Student: The target is an ArnR1-like winged helix-turn-helix domain-containing protein from Candidatus Bathyarchaeota, or possibly one domain of it: MTGKRSEFEVVADILRAAALGSKESEVMAGCGLDREAFEKYMPAMVVLKLVSVEKEEGENFYRTTSRGLEFLRFYHGLKWLLWGKKFDFLLINILTRLKKDRHPYYVR

The starting binder is an antibody Fv: VH: QVQLQQPGAELVKPGASVKLSCKASGYNITKFQMHWVKQRPGRGLEWIGRILPEFDITAYNEKFKSKATLTVDKPSSTAYMALSSLTSADSAVYYCARNGDDDNLSFHYWGQGTTLTVSS VL: QAVVTQESALTTSPGETVTLTCRSSTGAVTTSKSVNWVQEKPDHLFTGLIGGTNNRLPGVPARFSGSLIGDKAALTITGGQTEDEAIYFCALQYSKEFVFGGGTKLTVL

The two are predicted to dock like this:
């Protein structure tokens, strides 16, 4: 159980944990993932080429790719825009509400 | 092109701390890993640790976890290694080394090294 | 912990092919060990040669190649030159850490 982390936060945690290369057991421990959560995210991340994997003496070894680092870079940028500037986030919500009130069905 | 500039020498007393610098030019220091390596005469090379500055991700040789701290000052494009509680065993040449364009190419560019002398 | 072992010294001649090896105490050297080869010339002049087992770094002469041979990593210098006289270190990745070998002194006569 990953607790209250968003799915993107879990993906980002995995990308950080594997950024320098990491064994499967180290990724799971570093991200606080049980087997169920790990199997939910890691196979998809490998398919999306965010992480590469090699078999090594009966254990997988994971390494965050250039594409994975780009994902992590965009995640941090988005997180900064939404949470690091709480005032700006509030402004976006206000503008969204004003737009919704003028165009209740978003016909534009 | 890529250059890593280190001071040639540092002289410090036992028990003190020192902060060794590695000034990077010719690239964006935040985008690449920086490794630190210790060389003592006749003892080969010891890997100390590395930092990926963009995400503040570090890894250390277990032997150096309580000895070394790696940081980067992004505005000055300078990597730092702080060494604490210095003894004569810390007297060595210390290198910074940047990875290559592929993340498997760990030791592409090297600084000239800083000779640290710990002497009473 | 893990020990990385290299030949202490090797001798070759200009034009000859020489192979340096790098052995892990933990078992066979695989691609996950992210083998790197580094050259040290006099006065502590270090340059990277090979990373990721077999990827030649930009600017490194084509005579240098990396491979895995049996349980070891190898650096092969095909048609060695007098300027190749140097100390060669390999580095292996174990988890997030690296371990250097003791270095091989290559003499070119």
């Amino acid at each position: 159980m990953t607790g209250k982390r968003s799915e993107f936060e879990v993906v980002a945690d995995i990308l950080r944990a594997a950024a320098l290369g990491s064994k499967e057991s180290e990724v799971m421990a570093g991200c606080g993932l049980d087997r169920e959560a790990f199997e939910k995210y890691m196979p998809a991340m490998v398919v999306l080429k965010l992480v590469s994997v090699e078999k090594e003496e009966g254990e997988n070894f994971y390494r965050t790719t250039s594409r994975g680092l780009e994902f992590l870079r965009f995640y941090h940028g988005l997180k900064w825009l939404l949470w690091g500037k709480k005032f700006d986030f509030l402004l976006i919500n206000i503008l969204t509400r004003l737009k919704k009130d003028r165009h209740p069905y978003y016909v534009r | 092109q890529v250059q890593l500039q280190q001071p040639g020498a540092e002289l410090v007393k036992p028990g003190a701390s020192v902060k060794l610098s590695c000034k990077a030019s010719g690239y964006n220091i935040t985008k690449f890993q920086m490794h630190w390596v210790k060389q003592r005469p006749g003892r080969g090379l010891e890997w100390i640790g590395r930092i990926l500055p963009e995400f503040d991700i570090t890894a250390y040789n277990e032997k150096f976890k309580s000895k070394a701290t790696l940081t980067v000052d992004k505005p000055s494009s300078t990597a730092y290694m702080a060494l604490s509680s210095l003894t004569s065993a810390d007297s060595a040449v210390y290198y910074c080394a940047r990875n290559g364009d592929d993340d498997n190419l760990s030791f592409h560019y090297w600084g000239q090294g800083t000779t640290l002398t710990v002497s009473s | 912990q893990a020990v990385v072992t290299q030949e202490s010294a090797l001798t070759t001649s200009p034009g000859e092919t020489v192979t340096l090896t790098c052995r892990s105490s933990t078992g066979a050297v695989t691609t996950s060990k992210s083998v790197n080869w580094v050259q040290e010339k006099p006065d502590h002049l270090f340059t990277g040669l090979i990373g990721g087992t077999n990827n030649r770094l930009p600017g490194v002469p084509a005579r240098f190649s990396g491979s895995l041979i049996g349980d070891k990593a190898a650096l092969t210098i095909t048609g060695g030159q007098t300027e190749d006289e140097a100390i060669y270190f390999c580095a292996l990745q174990y988890s997030k850490e690296f371990v250097f070998g003791g270095g091989t002194k290559l003499t070119v006569l």

Where do they meet?

Tutor: The site spans helices carrying Arg16, Leu69, Leu72, Arg73 and His76, a loop around Leu20, and strands carrying Glu54, Glu56, Phe61 and Arg63. Target residues have no prefix, while H: and L: mark the antibody's heavy and light chains, each numbered sequentially. All structures, and all verdicts on whether binding rises, falls or holds, are computed rather than measured.

Student: What happens with tyrosine in place of H:Phe55, histidine in place of H:Asp103 and glycine in place of L:Ser95?

Tutor: This mutant scores far below the start, which remains the parent sequence. H:Phe55, in CDR-H2, lies against Leu72, Arg73 and His76, H:Asp103 grazes Thr64, and L:Ser95 hydrogen-bonds to Glu26. No reliable complex emerges for the mutant, so the cause stays open.

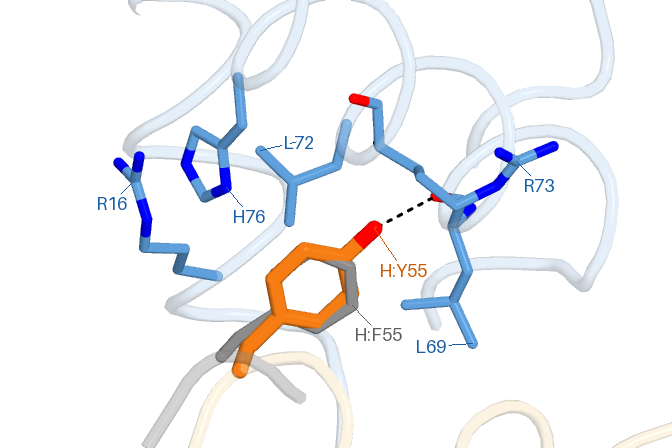
Tyrosine in place of H:Phe55 near Leu72, Arg73 and His76, with the old side chain gray, the new one orange and target residues blue. In every panel, a dashed line is a polar contact in that particular model; the text follows the consensus of the predictions, so the two can differ.

Student: And arginine in place of both H:Lys31 and L:Lys96, with proline in place of H:Asp102?

Tutor: Predicted affinity is higher, and this becomes the parent sequence. H:Arg31 now leans on Arg73 despite their like charges. L:Arg96 keeps the lysine's hydrogen bond to the Ala17 backbone and adds Ser22. In CDR-H3, H:Pro102 meets Leu69, where aspartate had no lasting partner, and H:Asp103 gains hydrogen bonding to Ser66. Proline may steady that loop, but the swaps share the credit.

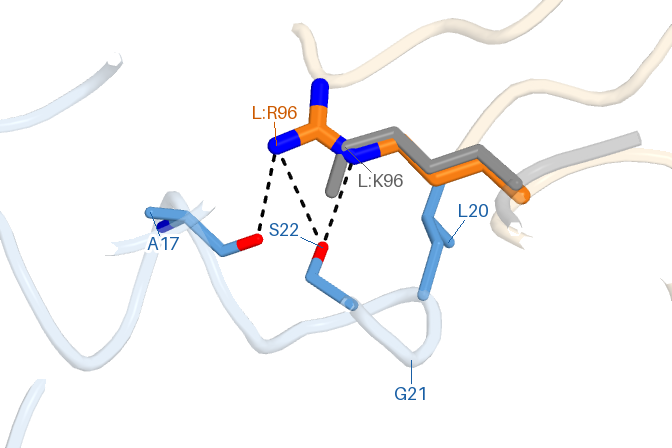
Arginine in place of L:Lys96, with Ala17 and Ser22.

Student: What about glutamate in place of H:Arg50, aspartate in place of H:Phe55 and leucine in place of H:Ile57?

Tutor: The predicted effect is strongly negative, with no dependable binding arrangement. In the parent, H:Arg50 and H:Ile57 both touch Leu20, and H:Phe55 covers Leu72. Putting acids against such greasy surfaces is plausibly costly, though no swap is isolated.

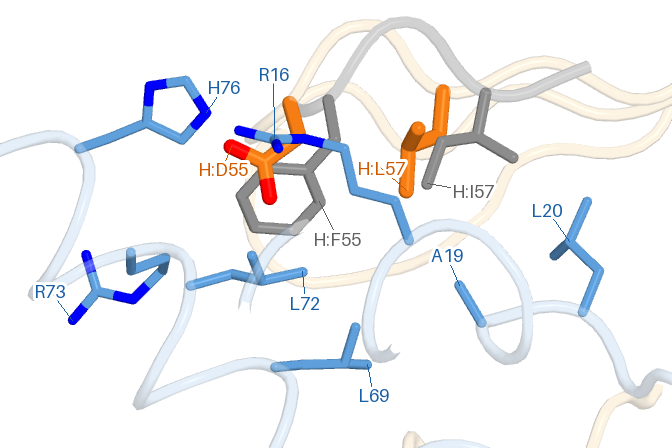
Aspartate in place of H:Phe55 and leucine in place of H:Ile57, with Arg16, Leu20, Leu72 and Arg73.

Student: How does phenylalanine in place of H:Arg50 fare alone?

Tutor: It is predicted to weaken binding. The ring still rests on Leu20 but cannot donate arginine's hydrogen bond to that residue's backbone. H:Leu105 gains Leu20, while H:Ile57 loses it and H:Pro102 leaves Leu69. This position seems to need a donor as well as bulk.

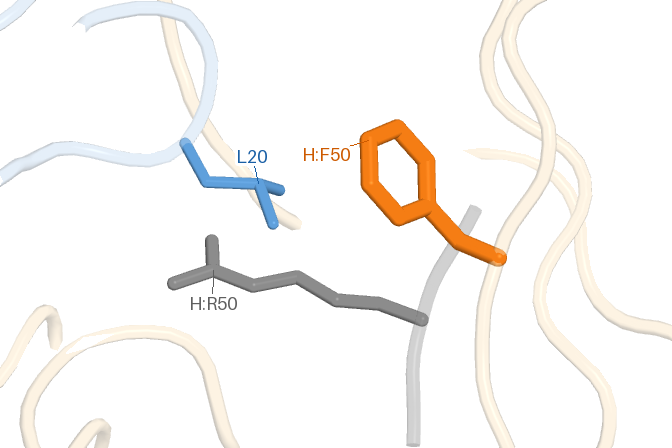
Phenylalanine in place of H:Arg50, beside Leu20.

Student: Suppose we put arginine in place of L:Gln93?

Tutor: That is predicted to stabilize the complex, so it joins the parent sequence. The CDR-L3 glutamine hydrogen-bonded to Arg63 and the Leu20 backbone. Arginine instead forms a salt bridge with Glu56 and lies against Phe61, while L:Lys33 gives up its own bridge to Glu56. A long cation probably suits an acid that sits beside an aromatic ring.

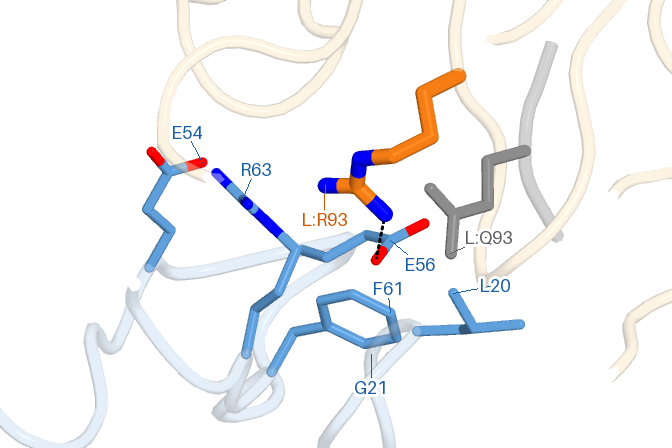
Arginine in place of L:Gln93, with Leu20, Glu56, Phe61 and Arg63.

Student: What of serine in place of H:Pro102 and asparagine in place of L:Ser32?

Tutor: The mutant scores below the parent. L:Asn32 hydrogen-bonds to the Lys55 backbone, which serine only brushed. However, H:Ser102 loses proline's contacts with Leu69 and Arg63, and H:Asp103 stops bonding to Ser66. A looser CDR-H3 may outweigh the light chain's new contact.

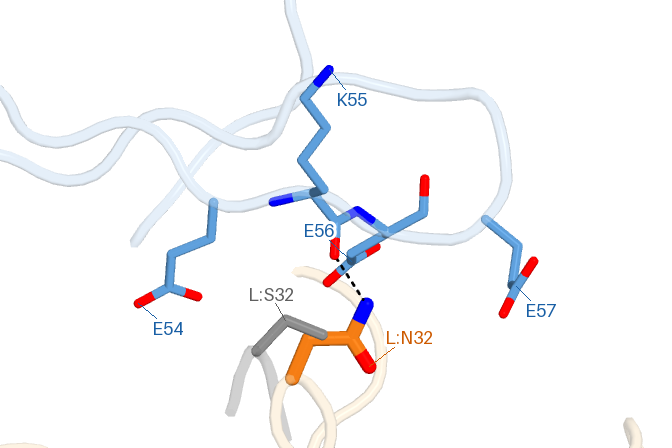
Asparagine in place of L:Ser32, with Glu54, Lys55 and Glu56.

Student: And tryptophan in place of H:Ile57 with tyrosine in place of H:Leu105?

Tutor: Predicted affinity is much lower. Tryptophan keeps isoleucine's contacts with Arg16, Ala19 and Leu20 and adds Leu72. Tyrosine stays on Arg63 and bonds to the Leu20 backbone. H:Phe55 slips off Arg73, perhaps through crowding, but the contacts hardly explain so large a drop.

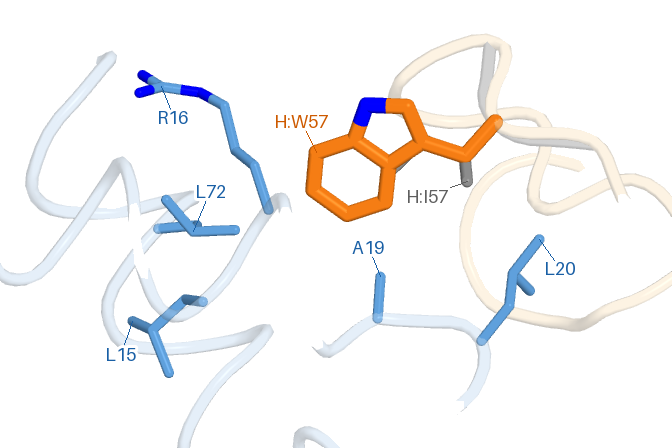
Tryptophan in place of H:Ile57, with Arg16, Ala19, Leu20 and Leu72.

Student: What follows from valine in place of H:Phe55 and serine in place of H:Asp103?

Tutor: Together they are predicted to destabilize the complex severely, and no trustworthy pose results. Valine is probably too short to span Leu69, Leu72, Arg73 and His76 as the ring does, and serine may not reproduce aspartate's bonding to Ser66. Either could be responsible.

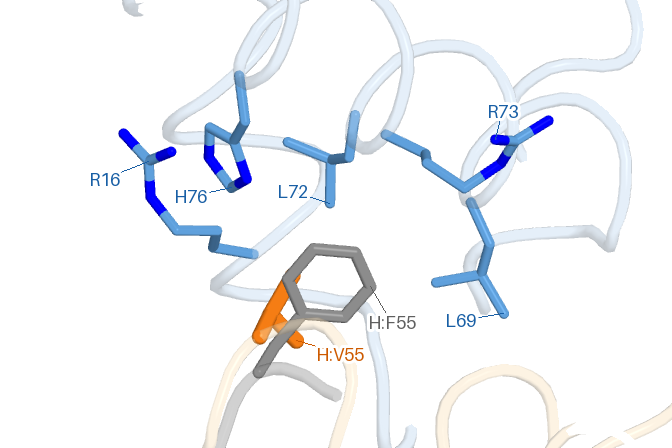
Valine in place of H:Phe55, with Leu69, Leu72, Arg73 and His76.

Student: Now tyrosine in place of H:Thr58, valine in place of L:Arg93 and asparagine in place of L:Ser95?

Tutor: The predicted effect is negative. Position H:58 only skims Leu20 either way. Valine loses arginine's hold on Glu56 and Phe61, while asparagine trades a backbone bond to Glu56 for contact with Phe61. L:Lys33 regains its bridge to Glu56, apparently without making up the loss.

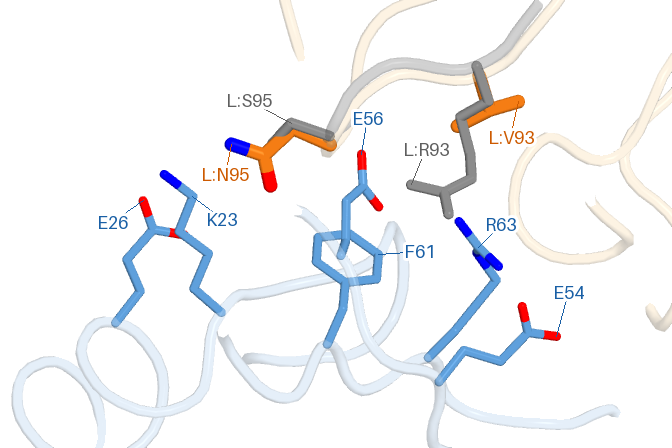
Valine in place of L:Arg93 and asparagine in place of L:Ser95, with Glu56, Phe61 and Arg63.

Student: What does histidine in place of H:Gln33 do?

Tutor: It scores far below the parent. The CDR-H1 glutamine nestles against Leu20, whereas histidine makes only glancing contact there. Elsewhere, H:Asp103 loses its bond to the Ser66 side chain, although H:Arg31 gains a bridge to Glu70. A rigid ring may fit poorly here, but the size of the drop is not well explained.

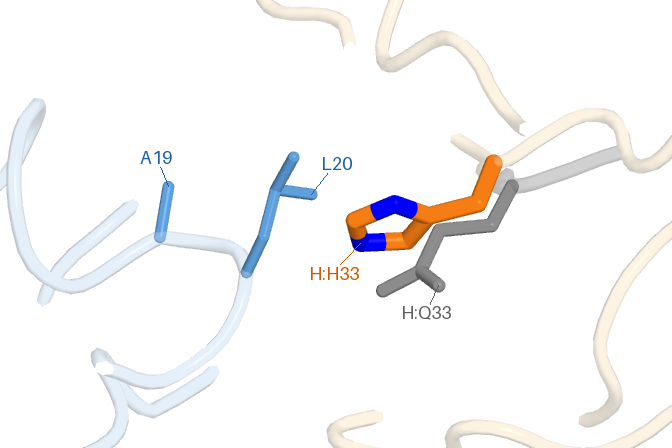
Histidine in place of H:Gln33, with Ala19 and Leu20.

Student: And glycine in place of L:Ser95, by itself?

Tutor: Predicted affinity is essentially unchanged, and the parent keeps serine. Both residues bond to Glu56 through their own backbone, which likely makes the side chain dispensable here.

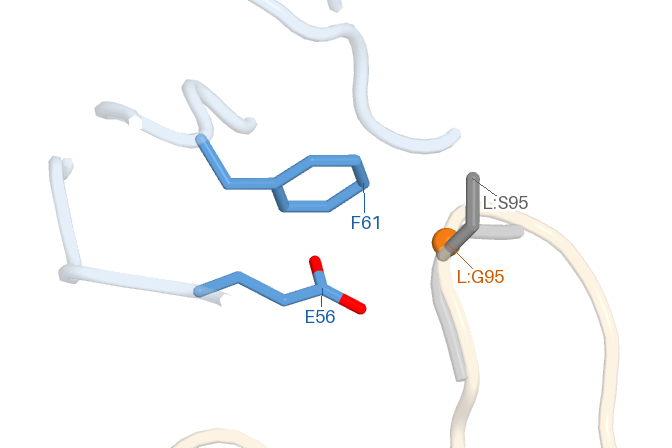
Glycine in place of L:Ser95, with Glu56 and Phe61.

Student: How about methionine in place of H:Gln33 and isoleucine in place of L:Arg93?

Tutor: This mutant is predicted to weaken binding greatly. Methionine preserves the contact with Leu20, but isoleucine abandons Glu56 and Phe61 for Arg63. H:Arg50 also loses its bond to the Leu20 backbone and sits near the like charge of Arg63. That fits a need for a cation at L:93, though methionine may contribute.

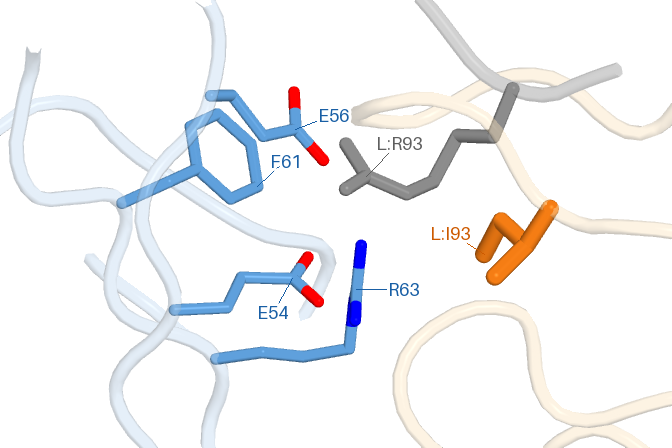
Isoleucine in place of L:Arg93, with Glu56, Phe61 and Arg63.

Student: What if we have leucine in place of H:Ile57 and arginine in place of L:Lys33?

Tutor: The predicted effect is positive, and both swaps enter the parent sequence. The CDR-L1 lysine scarcely reached Glu57, whereas arginine forms salt bridges with Glu56 and Glu57. Leucine keeps Arg16 and Leu20 but drops Ala19, and H:Gln33 comes off Leu20. The charge pairing is the likelier benefit, though it is not isolated.

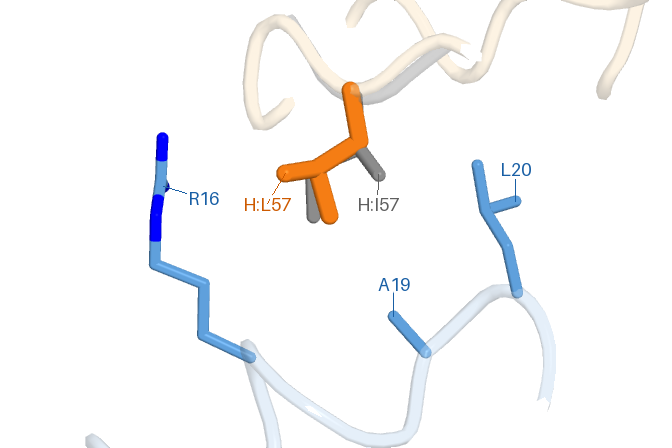
Leucine in place of H:Ile57, with Arg16, Ala19 and Leu20.

Student: And glycine in place of H:Asp103, glutamate in place of L:Thr26 and arginine in place of L:Ser32?

Tutor: Predicted affinity falls sharply. Glycine keeps a backbone bond to Arg63 but loses Ser66 entirely, and H:Pro102 lets go of Arg63. L:Glu26 loses threonine's faint contact with Glu57, while L:Arg32 touches Glu54 and Glu56 without a salt bridge. The weakened CDR-H3 contacts are the main suspect.

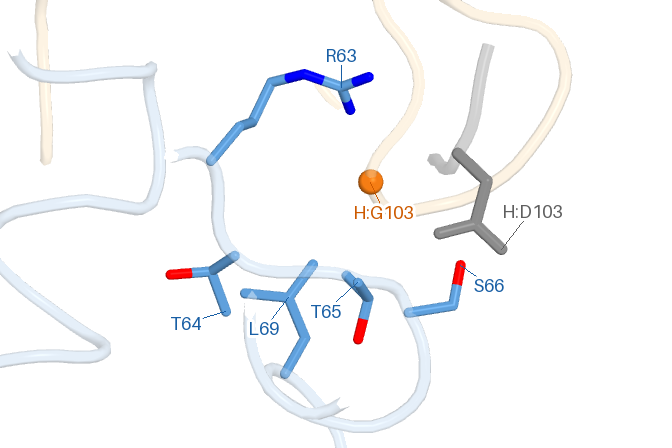
Glycine in place of H:Asp103, with Arg63, Thr65 and Ser66.

Student: What about histidine in place of H:Asp101 and valine in place of L:Arg96?

Tutor: The mutant scores far below the parent. Histidine loses only a marginal contact with Ser66. Valine still touches Gly21 but gives up arginine's contact with Leu20 and its hydrogen bonds to the Ala17 and Gly21 backbones. Lacking a long donor probably matters more, although the other swap could disturb CDR-H3.

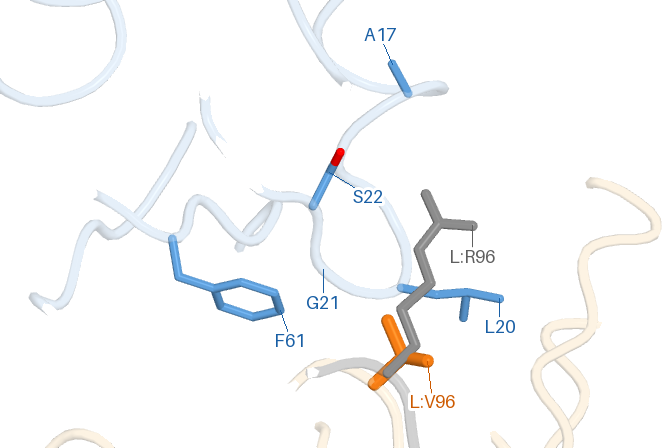
Valine in place of L:Arg96, with Ala17, Leu20 and Gly21.

Student: Which design comes out best overall?

Tutor: The one carrying H:Arg31, H:Leu57, H:Pro102, L:Arg33, L:Arg93 and L:Arg96. It scores far above the start, with a confidently predicted interface: VH: QVQLQQPGAELVKPGASVKLSCKASGYNITRFQMHWVKQRPGRGLEWIGRILPEFDLTAYNEKFKSKATLTVDKPSSTAYMALSSLTSADSAVYYCARNGDPDNLSFHYWGQGTTLTVSS VL: QAVVTQESALTTSPGETVTLTCRSSTGAVTTSRSVNWVQEKPDHLFTGLIGGTNNRLPGVPARFSGSLIGDKAALTITGGQTEDEAIYFCALRYSREFVFGGGTKLTVL

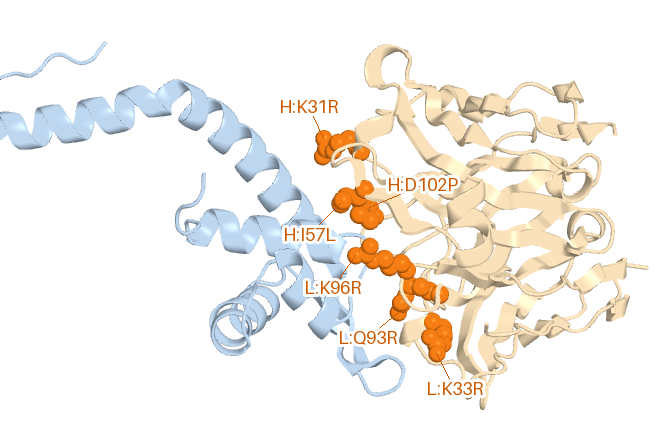
The whole final complex, with the target pale blue, the binder pale orange and side chains that differ from the start as orange spheres.

Student: So what does this target want from a binder?

Tutor: The predictions favor long cations at L:93 and L:33, facing Glu56 and Glu57, with the L:93 side chain also lying on Phe61. The backbone around Leu20 appears to want long hydrogen-bond donors, supplied by H:Arg50 and L:Arg96.

On the helices, they favor H:Phe55 over Leu69, Leu72, Arg73 and His76, H:Glu54 paired with Arg73, and a medium aliphatic side chain at H:57. In CDR-H3, they favor H:Pro102 beside H:Asp103, which bonds to Ser66. Position L:95 tolerates glycine.

They argue against phenylalanine at H:50 and histidine at H:33. Less firmly, because those swaps come in combinations, they discourage branched hydrophobic residues at L:93 or L:96, bulky rings at H:57 and H:105 together, and replacing H:Phe55 or H:Asp103.